Biochemist: The target is an RNA polymerase sigma-70 region 4 domain-containing protein from Oscillospiraceae.

Target sequence: MATPENQAKIDWLNRYRKLDKEVDRKCDELSRWRSRATKITPALTGMPGGGVAGDRVQDAVEKIVALEGEINAEIDRLLQVRGEIEKAIEAVPDDTLRTLLELRYIDGLTWEKIAVKLNYSYMHICRLHGKAIQVIECYTKPVL

Starting minibinder: MLTEEDRRFIERVASTIEIARRKGYTSRQIGRMLFEEIASAKNPEVKIEAFKILKKALREMRQ

Predicted complex (target, then binder):
């Protein structure tokens, strides 16, 4: 079981993977809204006067615009977070520990895939991960 | 709505990724090459589409 200090480091490192997954979810949602708007838009083009169909088009456009803004802000944040984490990993002197951290926290691989890729047992990966977390220096205070 | 310039930018991102893959660049190297350029795009639609192309390519390379 990780110490509170080590868990805080893990949470800090997980920010990139977590945000990356959130961007994916929002991009999928955006694609669904764009598909809906495409179906509404052709029908509305043939129907002067607006009404309920016009309201649905406006609602879809507003949702698309909101999602685009959110995704754009999150992409900017993702770049910033990636840079912070890469800088912290770069400062770890051991090549193997750096590679492990990059595969996990930047590339987002599962522990199983990392073990296969590095040709290590799961137990050895766990030991290396614990060592990597011990030595990495990063900002660990959560924002309350 | 995407302009012709926007479409060319997106096509350049896709082309750059493919060239880098053929030259043996790693997914991390490709990410570093393109992430900042994509993030600097002013049109939100362009940034999102280019970013989706980059992420798809990086995922495929990790398989």

Structural biologist: All structures and binding outcomes here are computed predictions, not measurements.

Biochemist: What happens when the binder gets aspartate in place of Phe35, leucine in place of Ile48 and tyrosine in place of Arg62?

Structural biologist: On the target, Phe35 contacts Leu78, Leu79 and Arg82; Ile48 contacts Leu30, Glu68 and Ile71; Arg62 pairs with Asp107. Predicted affinity decreases sharply, and no reliable pose emerges. Putting a charge against leucines is a plausible cause.

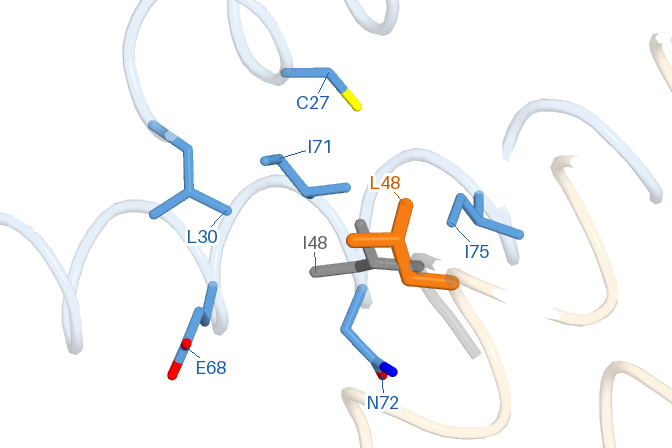
Leucine in place of Ile48 near Leu30 and Ile71, with old side chains gray, new ones orange and target residues blue. The close-ups each come from a single predicted structure, whose polar contacts are dashed; the description keeps to bonds found in a majority of the models.

Biochemist: And histidine in place of Ser27, phenylalanine in place of Lys52 and valine in place of Lys55?

Structural biologist: Ser27 grazes target Asp107, Lys52 hydrogen-bonds to target Ser31, and Lys55 pairs with target Asp20 and Asp24. The modelled interaction gets much weaker. Placement becomes uncertain, perhaps because greasy side chains cannot satisfy those polar partners.

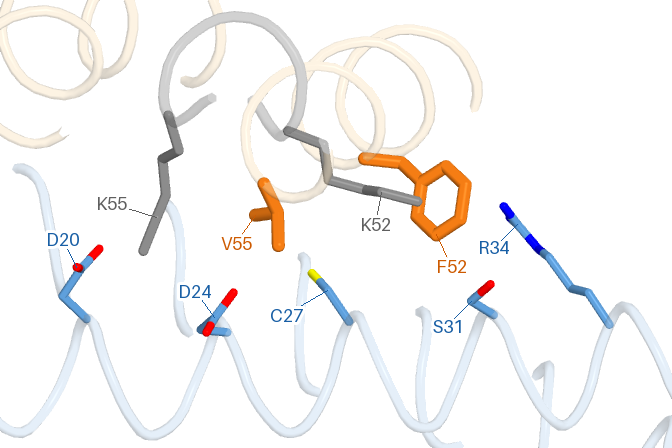
Phenylalanine in place of Lys52 and valine in place of Lys55, near target Asp20, Asp24 and Ser31.

Biochemist: What about tryptophan in place of Glu36, tyrosine in place of Glu49 and glutamine in place of Lys55?

Structural biologist: Glu36 rests on target Leu79, while Glu49 pairs with target Arg34 and Lys55 with both aspartates. Predicted affinity decreases greatly. Neither aromatic finds a lasting partner, and glutamine only hydrogen-bonds to Asp20, so lost salt bridges probably contribute.

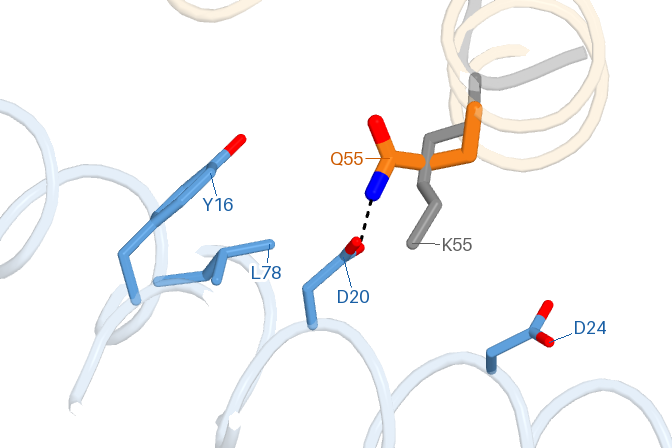
Glutamine in place of Lys55, near target Asp20 and Asp24.

Biochemist: Histidine in place of Arg32 and glutamine in place of Pro44?

Structural biologist: Arg32 pairs with target Glu86, and Pro44 meets target Asn72. Predicted affinity is essentially unchanged, so the start remains the running best. Histidine hardly reaches Glu86, but a new bridge between binder Glu45 and target Arg34 may compensate. Glutamine keeps the backbone hydrogen bond to Asn72.

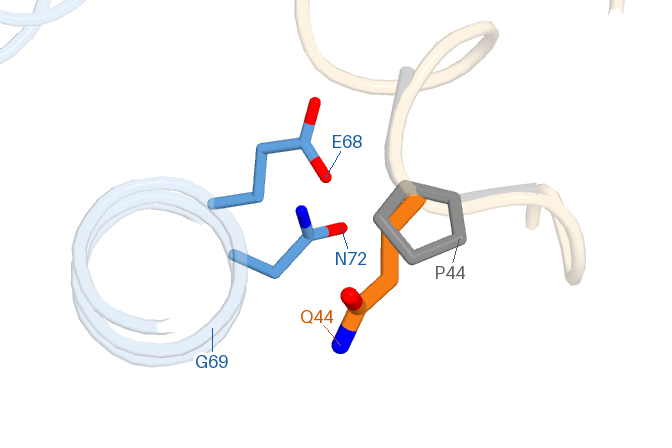
Glutamine in place of Pro44, near target Asn72.

Biochemist: Glutamate in place of Arg32, tyrosine in place of Phe35 and valine in place of Ile48?

Structural biologist: The originals meet the target's Glu86, Leu78/Leu79 and Leu30/Ile71, respectively. The modelled interaction gets far weaker. The binder shifts, leaving tyrosine on Leu79, valine on target Cys27 and glutamate unpartnered. Repulsion from Glu86 and poorer packing could both matter.

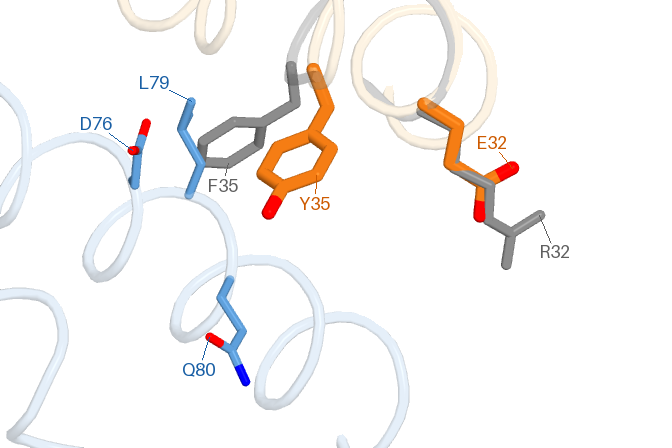
Tyrosine in place of Phe35 and glutamate in place of Arg32, near target Leu79, with the old binder overlaid on the new pose.

Biochemist: How about valine in place of Ala39 and leucine in place of Arg62?

Structural biologist: Ala39 just brushes target Asp76 and Leu79; Arg62 pairs with target Asp107 and touches Leu109. Predicted affinity increases, making this the running best. Valine packs against Asp76 and Leu79, probably filling spare room, while leucine lies against Asp107 without a salt bridge.

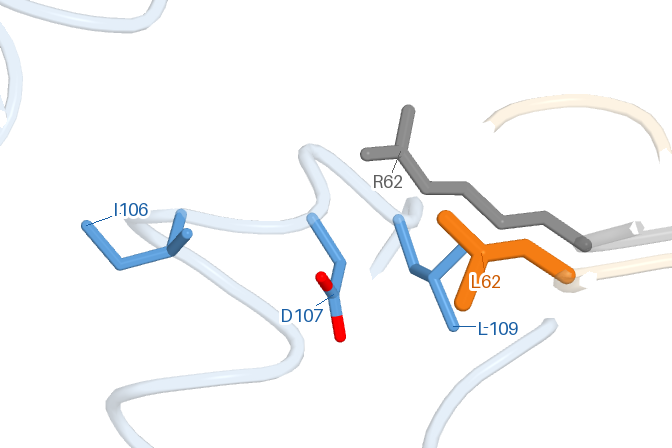
Leucine in place of Arg62, near target Asp107 and Leu109.

Biochemist: From there, leucine in place of Arg28, glycine in place of Lys55 and lysine in place of Arg59?

Structural biologist: Arg28 pairs with target Glu102 and Lys55 with Asp20 and Asp24, which Arg59 now only skims. Predicted affinity decreases steeply, with no dependable pose. Glycine may both forfeit salt bridges and loosen the helix.

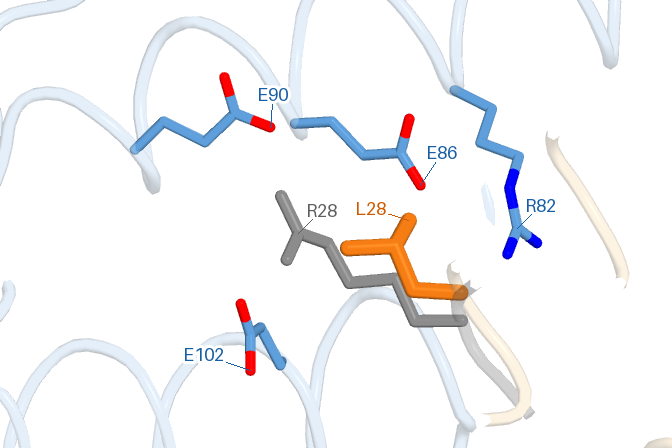
Leucine in place of Arg28, overlaid on the earlier pose near target Arg82 and Glu102.

Biochemist: Alanine in place of Glu5, leucine in place of Phe35 and valine in place of Ile38?

Structural biologist: Only Phe35 has persistent target contacts: Ile75, Leu78, Leu79 and Arg82. The modelled interaction gets stronger, and this candidate becomes the running best. Leu35 retains both leucines, Val38 grazes Ile75, and binder Val39 now packs on it. Smaller side chains may let the helix settle better.

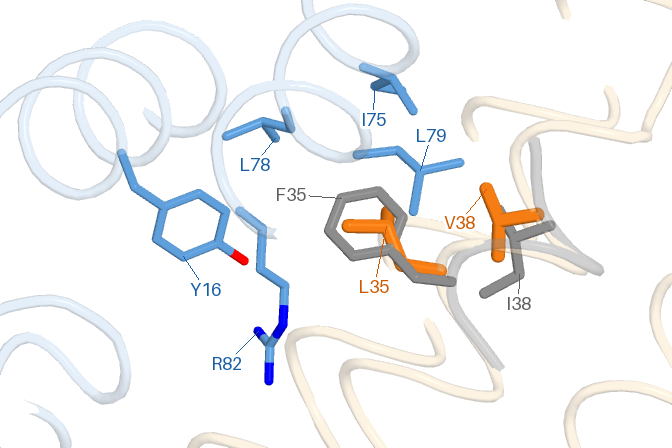
Leucine in place of Phe35 and valine in place of Ile38, near target Ile75, Leu78 and Leu79.

Biochemist: Arginine in place of Gly31 and isoleucine in place of Val38?

Structural biologist: Gly31 lightly touches target Arg82, as Val38 does Ile75. Predicted affinity decreases. Arg31 gains contacts with target Arg82, Ile106 and Asp107, but binder Arg28 loses its backbone hydrogen bond to Arg82, and Ile38 makes no lasting contact. The newcomer may crowd its neighbor.

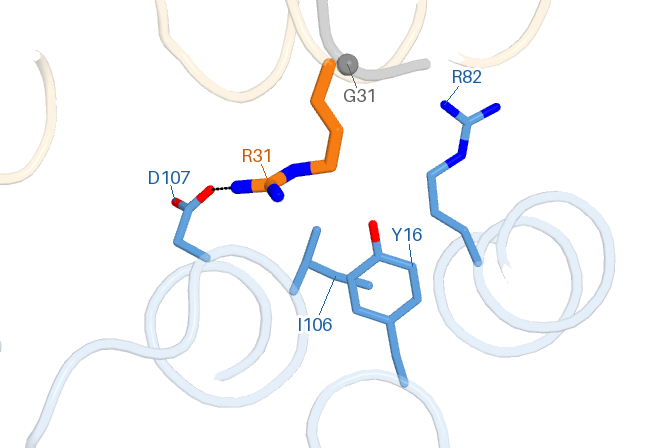
Arginine in place of Gly31, near target Arg82, Ile106 and Asp107.

Biochemist: Alanine in place of Ser27, threonine in place of Arg28 and threonine in place of Ser40?

Structural biologist: Arg28 engages target Arg82, Glu102 and Ile106, Ser27 skims Asp107, and Ser40 has no regular partner. Predicted affinity increases, so all three carry forward into the running best. Thr28 keeps the backbone bond to Arg82, packs on Glu102 and hydrogen-bonds to Asp107. A compact polar residue may suit this spot, though no mutation is isolated.

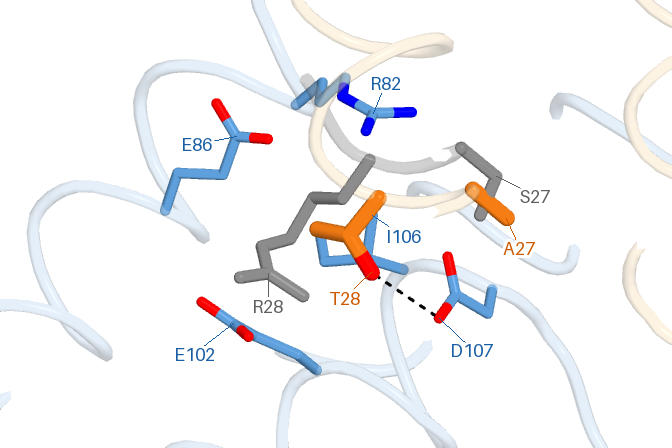
Threonine in place of Arg28 and alanine in place of Ser27, near target Arg82, Glu102 and Asp107.

Biochemist: Valine in place of Leu35, serine in place of Pro44 and arginine in place of Lys55?

Structural biologist: On the target, these currently hold Leu78/Leu79, Asn72 and Asp20/Asp24, respectively. The modelled interaction gets much weaker. Valine misses Leu78, serine loses the backbone bond, and arginine salt-bridges only Asp20. Reach and geometry seem to matter even when chemistry is conserved.

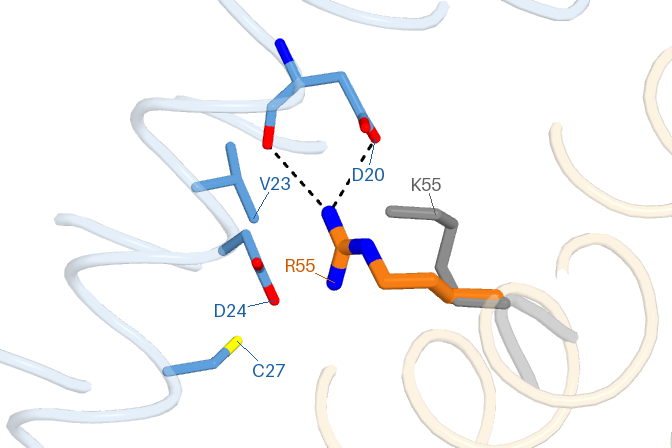
Arginine in place of Lys55, near target Asp20 and Asp24.

Biochemist: Asparagine in place of Leu35, lysine in place of Glu45 and valine in place of Ile48?

Structural biologist: Leu35 covers the two target leucines, Glu45 brushes target Arg34, and Ile48 spans Leu30, Glu68 and Ile71. There is a large decrease in predicted affinity. Lysine reaches Glu68, but asparagine keeps only Leu79 and valine only Ile71, suggesting that thinner hydrophobic packing is costly.

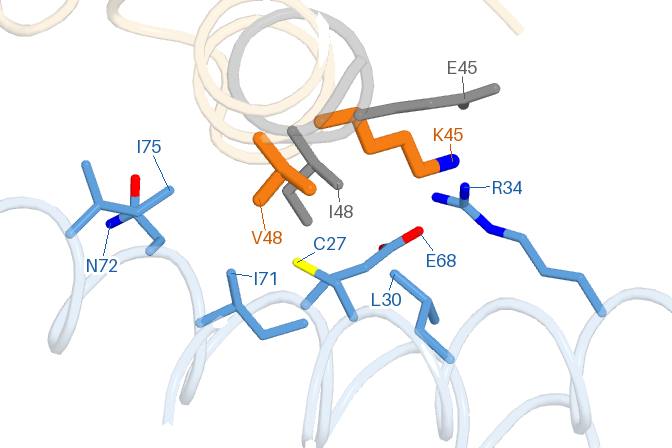
Valine in place of Ile48 and lysine in place of Glu45, near target Leu30, Glu68 and Ile71.

Biochemist: Alanine in place of Val39 and methionine in place of Ile48?

Structural biologist: Val39 sits on target Ile75 and Leu79, and Ile48 on its usual trio. The modelled interaction gets weaker. Methionine keeps that trio while alanine hardly touches the target, so position 39 is the likelier cause.

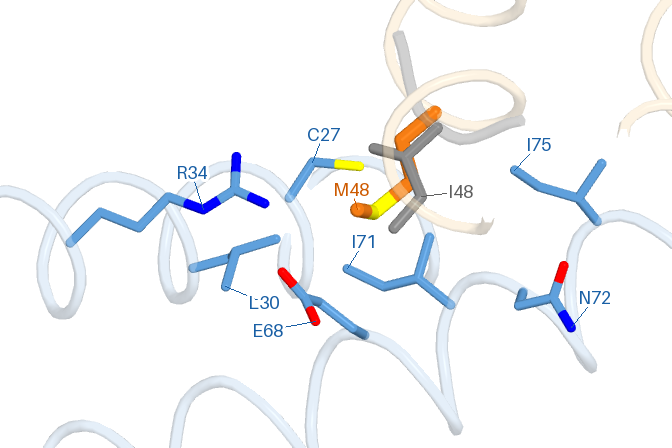
Methionine in place of Ile48, near target Leu30, Glu68 and Ile71.

Biochemist: Serine in place of Thr28, arginine in place of Lys47 and glutamate in place of Leu62?

Structural biologist: On the target, Thr28 meets Arg82, Glu102 and Asp107; Lys47 meets Asn72, Ile75 and Asp76; Leu62 meets Asp107 and Leu109. Predicted affinity decreases markedly. Serine retains just the backbone bond, arginine loses Ile75, and glutamate barely reaches Asp107, which probably repels it.

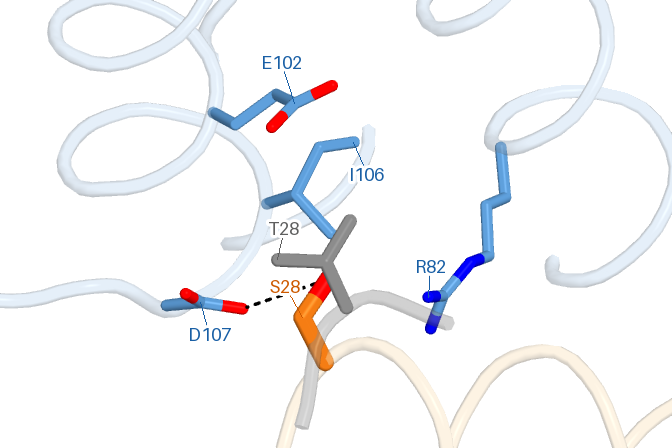
Serine in place of Thr28, near target Arg82, Glu102 and Asp107.

Biochemist: Alanine in place of Glu36 and tyrosine in place of Phe51?

Structural biologist: Glu36 leans on target Leu79, and Phe51 on target Val23, Ile75 and Leu78. The modelled interaction stays about as strong, and the running best stands. Tyrosine preserves the packing and hydrogen-bonds to target Asp20, perhaps offsetting alanine's fainter contact.

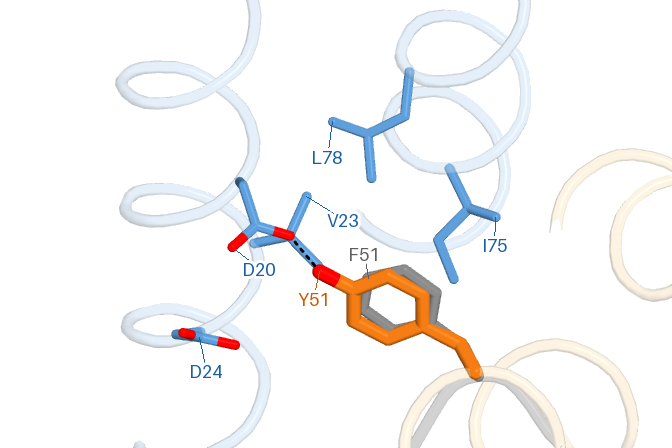
Tyrosine in place of Phe51, near target Asp20, Val23, Ile75 and Leu78.

Biochemist: Arginine in place of Lys47 and arginine in place of Lys52?

Structural biologist: Lys47 engages target Asn72, Ile75 and Asp76, while Lys52 grazes target Cys27 and Ser31. Predicted affinity decreases. Arg52 gains a salt bridge to target Asp28, but Arg47 keeps only its polar bonds, and the lost packing on Ile75 may outweigh that gain.

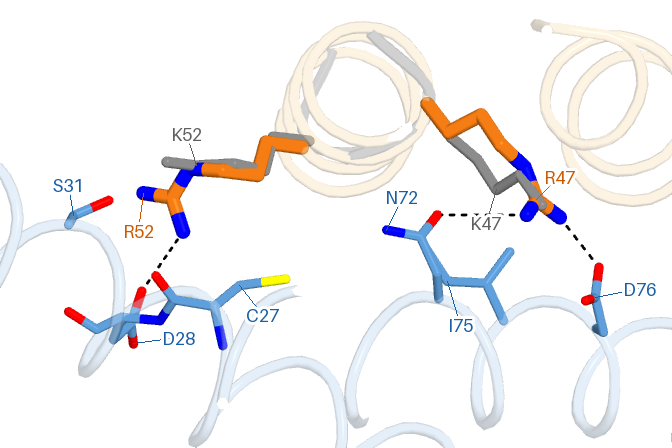
Arginine in place of both Lys47 and Lys52, near target Asp28, Asn72, Ile75 and Asp76.

Biochemist: Which design comes out best, and what does this target want?

Structural biologist: The one carrying Ala5, Ala27, Thr28, Leu35, Val38, Val39, Thr40 and Leu62. Its predicted affinity is far above the start's, with a confidently modelled interface.

Best design: MLTEADRRFIERVASTIEIARRKGYTATQIGRMLLEEVVTAKNPEVKIEAFKILKKALREMLQ

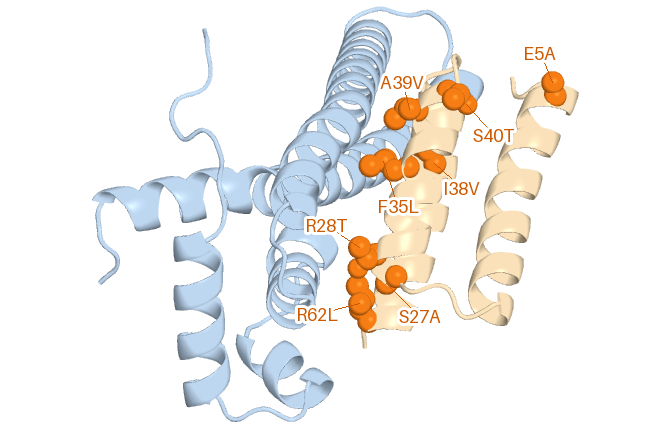
The final complex, with the target pale blue, the binder pale orange and mutated side chains as orange spheres.

Structural biologist: The predictions favor a hydrophobic center, with binder Leu35, Val39, Ile48 and an aromatic at 51 covering target Val23, Leu30, Ile71, Ile75, Leu78 and Leu79. Around it, they favor lysines at binder positions 47 and 55 facing the target's aspartates, threonine at 28 near target Glu102 and Asp107, and leucine at 62 against target Asp107 and Leu109.

Since mutations came in groups, individual roles remain inferences. Still, the predictions argue against polar or shorter residues at binder positions 35 and 48, alanine at 39, replacing either of those lysines even with arginine, and placing acids beside the target's acids.